Nanobody side chains at the surface of a bacterial DUF2958 protein

The starting design was a nanobody modelled with all three CDR loops against a bacterial DUF2958 domain-containing protein. Every structure and binding effect described here was inferred by computation, and none was measured.

Target sequence: MQLLTKEIEKKLPKLHSQEEVSNPKIIVKFFHPLSSWTWFVVEGGIDPDGDWLFFGLVDGFEKELGYFSLKELKEIRVRGIGIERDKFFGYDHRLEEFN

Starting nanobody: QVQLVESGGGLVQAGGSLRLSCAVSGRTYSTNYMGWFRQAPGKEREFVATINWNGGRTLYADSVKGRFTISRDTAKNMVFLQMNSLKIEDTALYYCAVLVRIAGTRPGDPENYDYWGQGTQVTVSS

Backbone model:
Amino acid sequence: MQLLTKEIEKKLPKLHSQEEVSNPKIIVKFFHPLSSWTWFVVEGGIDPDGDWLFFGLVDGFEKELGYFSLKELKEIRVRGIGIERDKFFGYDHRLEEFN
Amino acid sequence: QVQLVESGGGLVQAGGSLRLSCAVSGRTYSTNYMGWFRQAPGKEREFVATINWNGGRTLYADSVKGRFTISRDTAKNMVFLQMNSLKIEDTALYYCAVLVRIAGTRPGDPENYDYWGQGTQVTVSS
């Protein structure tokens, strides 16, 4: 499954552009279908190595704000199954709904 | 290149206090945790405390809870460790470290930290 589409790329605020925004809009949700792990993305951009770097809320061992890369997400496998993008999540959600 | 420089170590009597500082220089795009670890001679490096860089959540080893406090100054790219009620067993080389990737990692495990300082010695005497 393609995680990062051109539509999402266009909607992503640049990294660090929302430091004064207390409740930013979630642009995309990634999840693993066989685990409870979920990534809610609010910002992103290309790092100097050419990889996409995201910022958002990671709901895993704990709920944590942090950075994670597209390569990192693509490498995750549980029973051969990778991370998926929630196609039905939409753009009407904000970060505090899930924090 | 990312560099971490610890300071504030030294010799202190048991019951005393020290404050360690760690300055991060160089370009980091994704600091997720900054933490303190320590290593006494002949022992493995052990977790002391860590702070989520973006949310400020802290985690402490049981042996230091109530005595040590981790804090951060995000504007200065600094992390601090306030060490109170020091004990002889706190004697160690103290390292600052940065955790970059949080997917599938635990912030109390030294194996998950990507960048390390050279350490600052803390020696607690009786």
């Amino acid at each position: 499954m393609q995680l990062l589409t051109k539509e999402i790329e266009k909607k992503l605020p640049k990294l660090h552009s929302q430091e004064e925004v207390s409740n930013p809009k979630i642009i995309v949700k990634f999840f693993h279908p066989l685990s409870s792990w979920t990534w809610f993305v609010v910002e992103g951009g290309i790092d100097p190595d050419g990889d996409w770097l995201f910022f958002g809320l990671v709901d895993g061992f704990e709920k944590e704000l942090g950075y994670f890369s597209l390569k990192e997400l693509k490498e995750i496998r549980v029973r051969g199954i990778g991370i998926e993008r929630d196609k039905f999540f939409g753009y009407d959600h904000r970060l505090e709904e899930f924090n | 290149q990312v560099q971490l420089v610890e300071s504030g170590g030294g010799l202190v009597q048991a019951g005393g206090s020290l404050r360690l500082s760690c300055a991060v220089s160089g370009r980091t795009y994704s600091t997720n945790y900054m933490g303190w670890f320590r290593q006494a001679p002949g022992k493995e490096r052990e977790f002391v405390a860590t702070i989520n860089w973006n949310g400020g959540r802290t985690l402490y080893a049981d042996s230091v809870k109530g005595r040590f406090t981790i804090s951060r100054d995000t504007a200065k790219n600094m992390v601090f460790l306030q060490m109170n009620s020091l004990k002889i067993e706190d004697t160690a080389l103290y390292y600052c470290a940065v955790l970059v990737r949080i997917a599938g990692t635990r912030p109390g495990d030294p194996e998950n930290y990507d960048y390390w300082g050279q350490g600052t010695q803390v020696t607690v005497s009786s």

Numbering runs sequentially along each chain, with no antibody scheme, and residues are the nanobody's unless assigned to the target. CDR1 and CDR2 lay along a target strand, where N32, N52 and R57 hydrogen-bonded to the backbone of target Y67, L65 and K63, respectively, and Y33 bonded to target E64. In CDR3, I102 rested on target V58, A103 on target W39 and E72, and R106 on target F61. This was the first working design, the running best against which a variant was judged.

1. The first variant was S30I/R101K. S30 in CDR1 had touched target L53 and Y67, while R101 in CDR3 lay against E72 in a target helix. The pair was computed to be about neutral and was not kept. I30 touched only target L53, and K101 stayed on target E72, suggesting that either long, positive side chain could serve there.

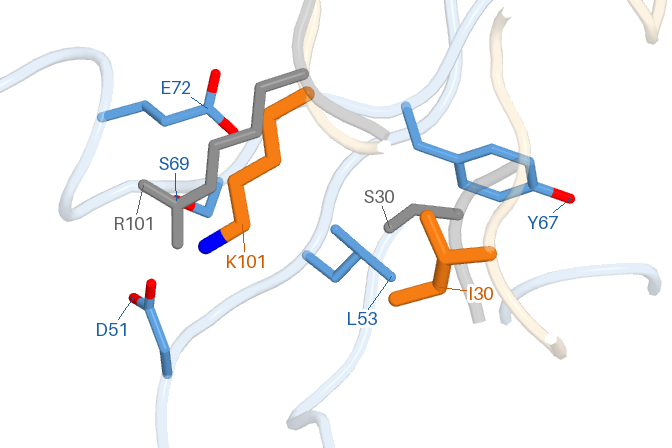
S30I/R101K near target L53, Y67 and E72, with old side chains in gray, new ones in orange and target residues in blue. Here and below, any dashes link polar atoms that lie close in one sampled model; the description keeps to bonds found in a majority of the models.

2. G55D/G104S replaced two glycines. G55 in CDR2 had no consistent contact, and G104 in CDR3 only grazed target W37 and F61. This variant was computed to be favorable and became the working design. D55 lay against target L65 and, along with N54, bonded to its backbone. S104 settled on target W37 and I76, and I102 reached target G66, although A103 lost its backbone bond to target E72. Either new side chain may have helped by filling unused space.

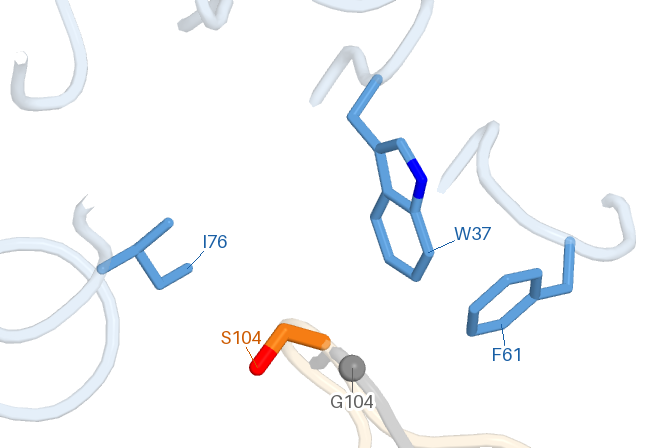
G104S beside target W37, F61 and I76.

3. N32S/R57T shortened two polar residues. N32 had covered target G66 and Y67 while bonding to the latter's backbone, and R57 had bonded to target K63 and N99. The swaps were computed to be strongly unfavorable. No reliable placement of the nanobody emerged, but the shorter side chains plausibly fell short of those partners.

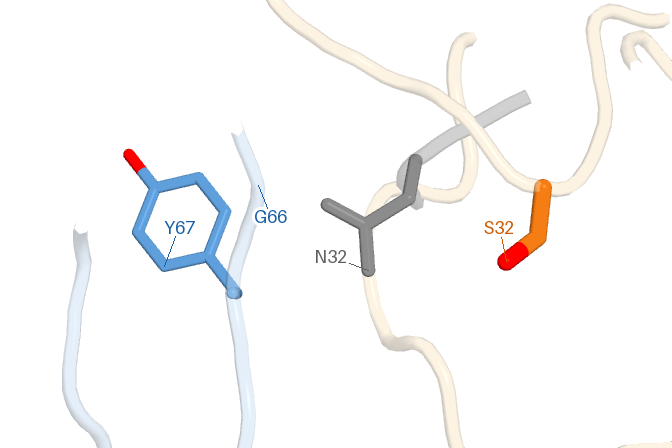
N32S with target G66 and Y67.

4. In CDR3, S104E/R106N changed the serine on target W37 and I76 and the arginine on target F61. By a wide margin, it was computed to be unfavorable. The model could not dock this variant with confidence. A carboxylate may be costly among nonpolar side chains, and asparagine offers less surface than arginine to an aromatic ring.

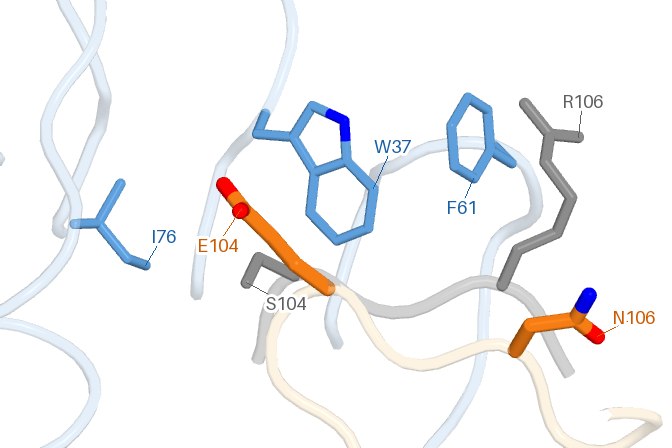
S104E/R106N near target W37, F61 and I76.

5. N52T/D55L altered two CDR2 residues that had both bonded to the backbone of target L65. The result was computed to be unfavorable, with the binding geometry left uncertain. Leucine's side chain cannot make a hydrogen bond, and threonine holds its polar group closer to the main chain, so either swap could have loosened the hold on the strand.

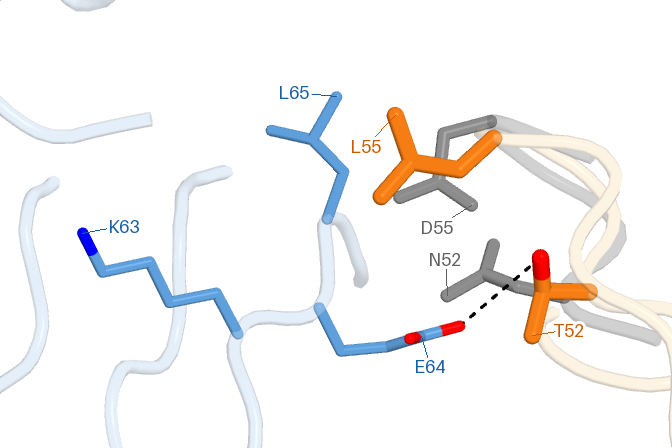
N52T/D55L alongside target K63, E64 and L65.

6. N32T/N52F exchanged the asparagines bonded to the target backbone at Y67 and L65. It was computed to be highly unfavorable, and its contacts could not be assigned reliably. Backbone partners have little freedom to move, so these sites probably depended on the reach and direction of an amide.

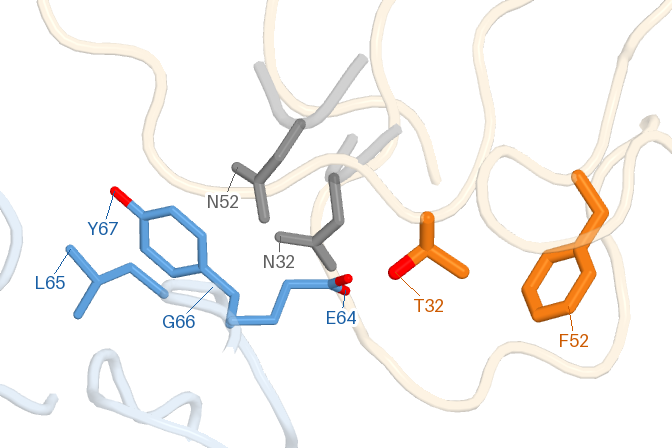
N32T/N52F against target residues E64 through Y67.

7. N32W/N52I put large nonpolar residues at the same positions, again replacing the partners of target Y67 and L65. This pair was also computed to be strongly unfavorable and gave no trustworthy complex. Added hydrophobic bulk apparently could not stand in for the polar contacts.

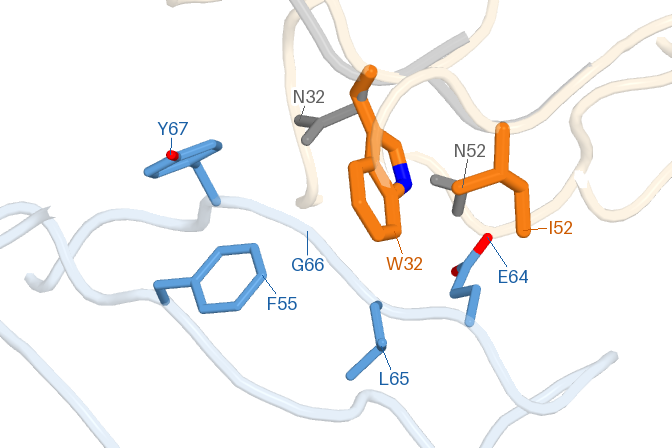
N32W/N52I laid onto the earlier design's pose, near target F55, L65 and Y67.

8. R57G/I102L spanned two loops. R57 had bonded to target K63 and N99, and I102 had nestled against target V58, E64 and G66. The combination was computed to be very unfavorable, and its orientation remained unresolved. Glycine removed the arginine's reach, while leucine's different branching may have fitted the strand surface poorly. The two effects could not be separated.

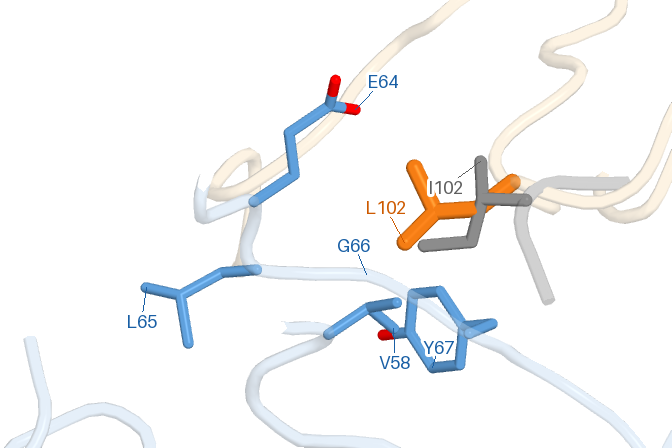
I102L among target V58, E64 and G66.

9. In Y29L/R106I, the tyrosine had been only brushing target H16, L53 and Y67, whereas the arginine rested on target F61. The variant was computed to be unfavorable and lacked a dependable pose. The faint contacts of Y29 explained little, though isoleucine may have been a poorer partner for target F61.

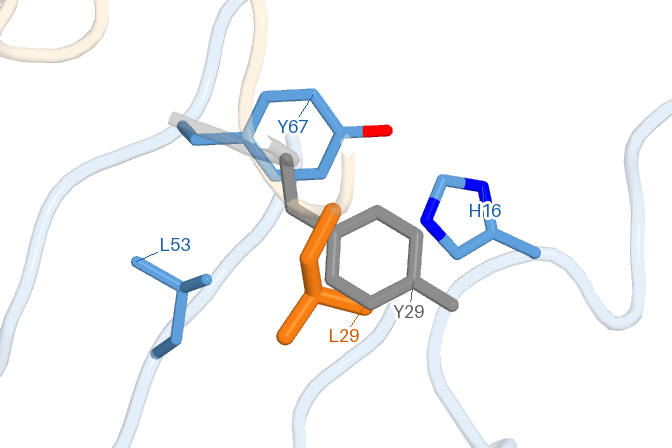
Y29L near target H16, L53 and Y67.

10. S30A/N54D changed two neighbors of target Y67. N54 had also touched target F55 and bonded to the backbone of target L65. These small swaps were computed to be strongly unfavorable. With no credible docking to inspect, one possible reason was the negative charge placed against a largely nonpolar patch, though the lost serine hydroxyl could also have mattered.

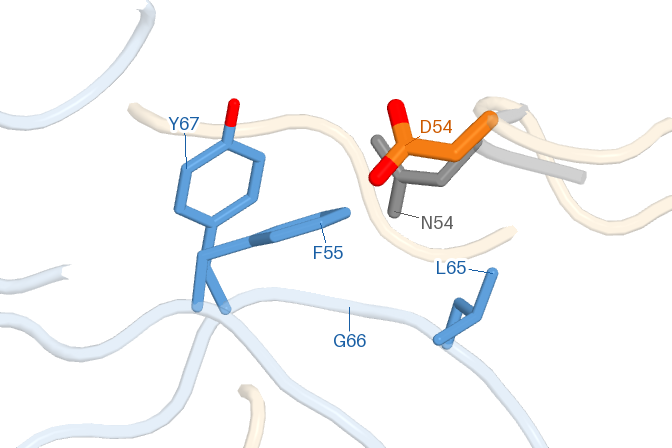
N54D laid onto the earlier design's pose, with target F55, L65 and Y67.

11. Y33M/D55K replaced the hydrogen-bond partners of target E64 and L65. Its effect was computed to be severely unfavorable, and the model settled on no clear arrangement. Methionine lacks the hydroxyl that tyrosine can offer a glutamate, and lysine is longer than aspartate and opposite in charge, so both bonds may have suffered.

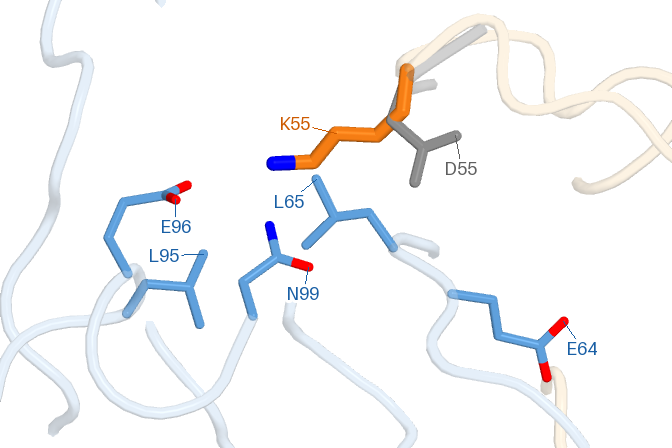
D55K laid onto the earlier design's pose, near target E64, L65 and E96.

12. Y29G/R106H removed the ring that skimmed target H16, L53 and Y67 and exchanged the arginine on target F61. The outcome was computed to be unfavorable. The pose was too uncertain to show why, but a more flexible CDR1 or a shorter reach at position 106 could have contributed.

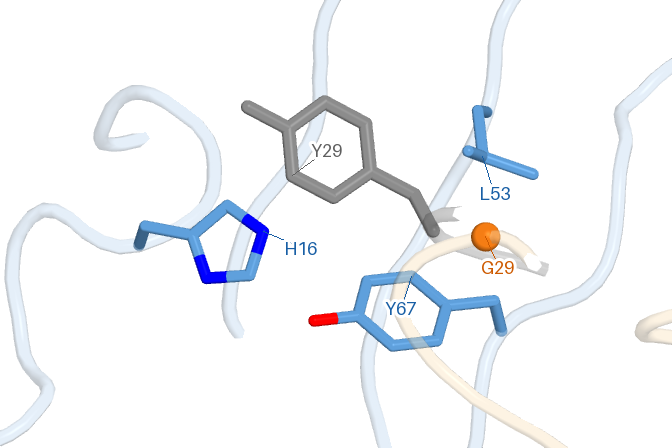
Y29G laid onto the earlier design's pose, beside target H16, L53 and Y67.

13. S30R/N54H was made on a working design that still carried only G55D/G104S. S30 had touched target Y67, and N54 had met target F55, L65 and Y67. The pair was computed to be strongly favorable and was carried forward. R30 lay across target L53 and Y67 and formed a salt bridge with target E72. H54 gave up the asparagine's backbone bond but kept its packing and added target G66. Charge pairing and a ring suited to the aromatic patch were both plausible reasons, and neither was tested alone.

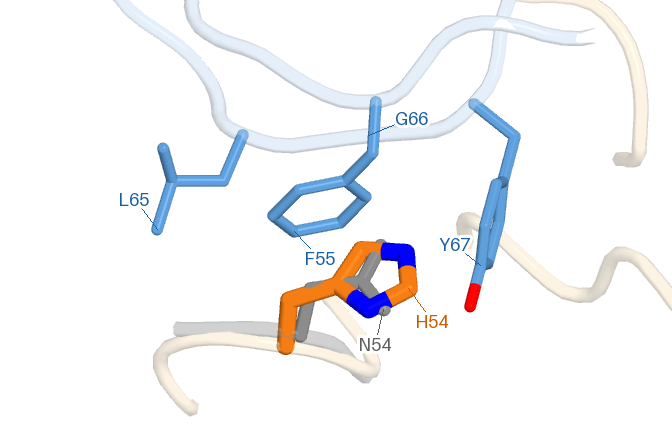
N54H with target F55, L65, G66 and Y67.

14. N32L/R57D changed the residues bonded to the target backbone at Y67 and K63. Against the new working design, it was computed to be highly unfavorable, yielding no convincing placement. Leucine is near asparagine's size but has no amide, which again suggested a need for hydrogen bonding. D57 may also have been repelled by target E62 and E64.

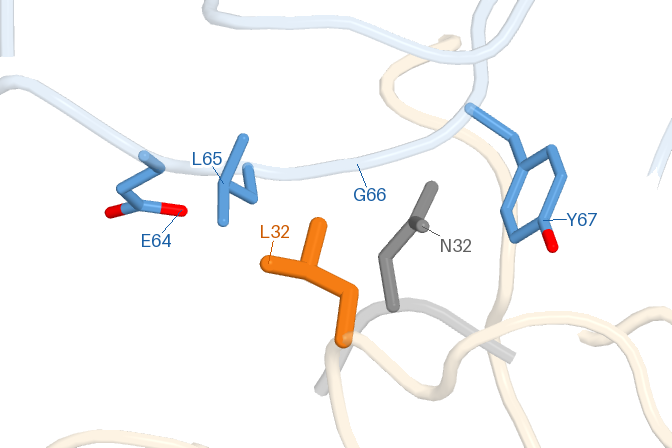
N32L beside target residues E64 through Y67.

15. T105V/R106I altered adjacent CDR3 residues. T105 had made glancing contact with target W37, F61 and E64, and R106 had leaned on target F61. The swaps were computed to be unfavorable. V105 remained peripheral and I106 still touched target F61, so the contacts did not explain the result. Losing a positive charge near an acidic stretch of the target was one possibility.

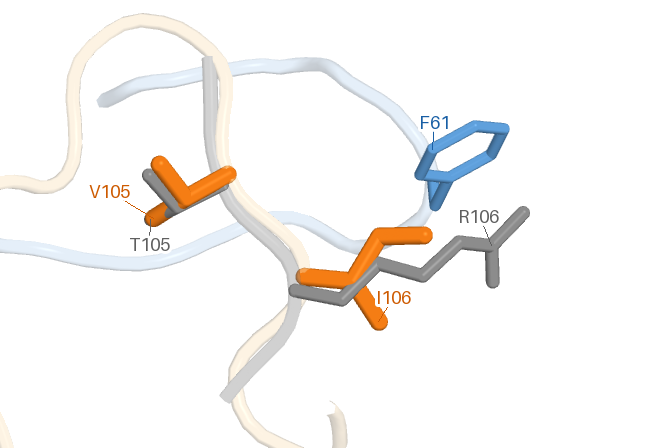
T105V/R106I next to target F61.

16. T31P/T105A involved two marginal contacts, with T31 just reaching target Y67 and T105 grazing target W37, F61 and E64. The variant was computed to be very unfavorable. P31 made no lasting contact, and A105 only brushed target E64. Although A103 and S104 gained some packing, Y29 left target P48 and R30 lost its salt bridge. Proline may have reshaped CDR1 and displaced its neighbors.

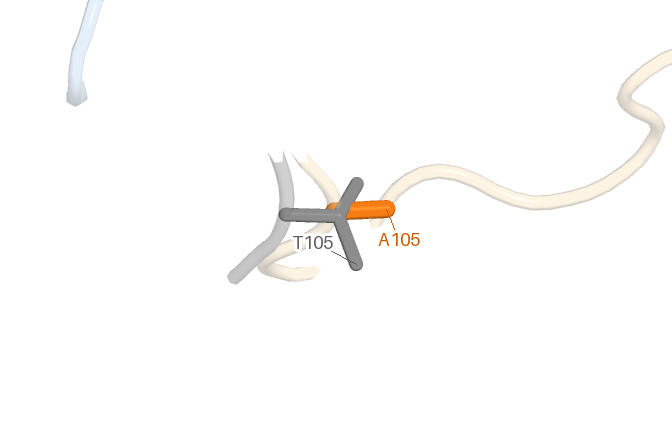
T105A, with no target residue close enough to be drawn.

17. Next came Y29L/D55E. In this working design, Y29 lay on target D47, P48 and L53 and bonded to target D49, while D55 scarcely met target L65. The change was computed to be unfavorable. E55 bonded to the backbone of target L65, but L29 only skimmed target L53 and Y67, and H54 lost target G66. Losing the tyrosine's hold on the target loop may have outweighed the added bond.

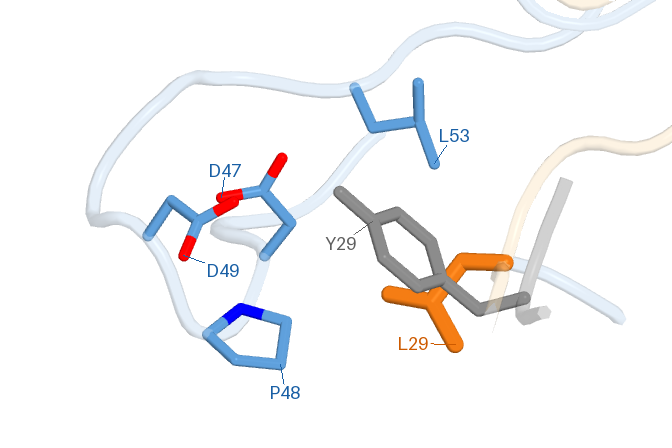
Y29L near target D47, P48, D49 and L53.

18. S104F/T105V replaced a serine resting on target I76 and the threonine lightly touching target W37, F61 and E64. It was computed to be favorable and became the working design. F104 sat among target H32, S35, W37, W39, I76 and V78, while V105 stayed at the margin. D55 regained its bond to target L65, I102 traded target G66 for F68, and A103 lost a backbone bond to target W39. Filling a largely hydrophobic pocket seemed the likeliest explanation, although S104F was never tested alone.

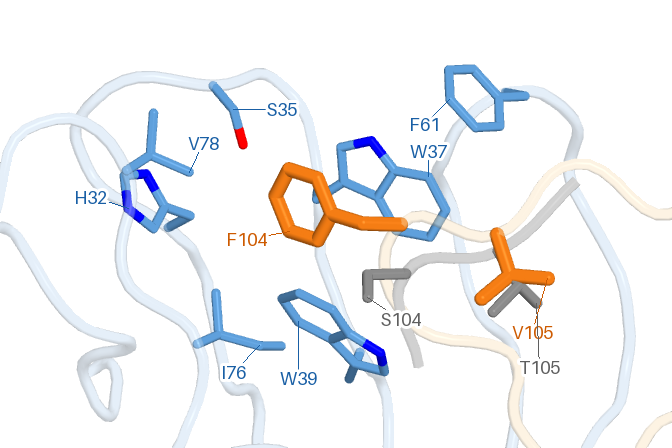
S104F/T105V among target H32, W37, W39, F61, I76 and V78.

That last variant was the best overall. It differed from the start by S30R/N54H/G55D/G104F/T105V and was computed to be far more favorable, with a confidently predicted interface.

Final nanobody: QVQLVESGGGLVQAGGSLRLSCAVSGRTYRTNYMGWFRQAPGKEREFVATINWHDGRTLYADSVKGRFTISRDTAKNMVFLQMNSLKIEDTALYYCAVLVRIAFVRPGDPENYDYWGQGTQVTVSS

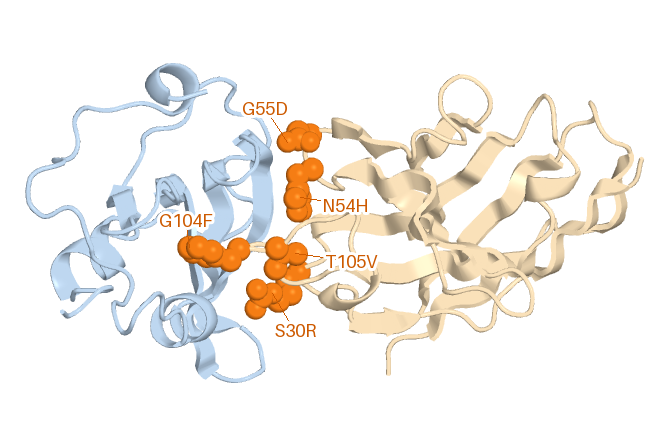
The whole final complex, with the target in pale blue, the nanobody in pale orange and side chains that differ from the start as orange spheres.

The predictions favored a binder that combined polar contacts along the target's K63 to Y67 strand with broad packing around it. N32, N52 and D55 supplied short polar side chains for the target backbone, and Y33 bonded to target E64. H54 set a ring against target F55 and Y67, and Y29 held the target loop around P48. In CDR3, the preferred design placed nonpolar I102 and A103 on target V58 and W39, and aromatic F104 in the pocket around target W37 and I76. Long, positive side chains completed the interface, with R30 paired to target E72, R57 now paired to target E62, and R106 on target F61.

The predictions argued against replacing N32, N52, R57 or R106, removing the ring at 29, putting an acid at 54 or 104, and introducing proline at 31. Because every variant carried two swaps, these preferences were best supported where different pairings agreed, as they did for the backbone-bonding asparagines N32 and N52.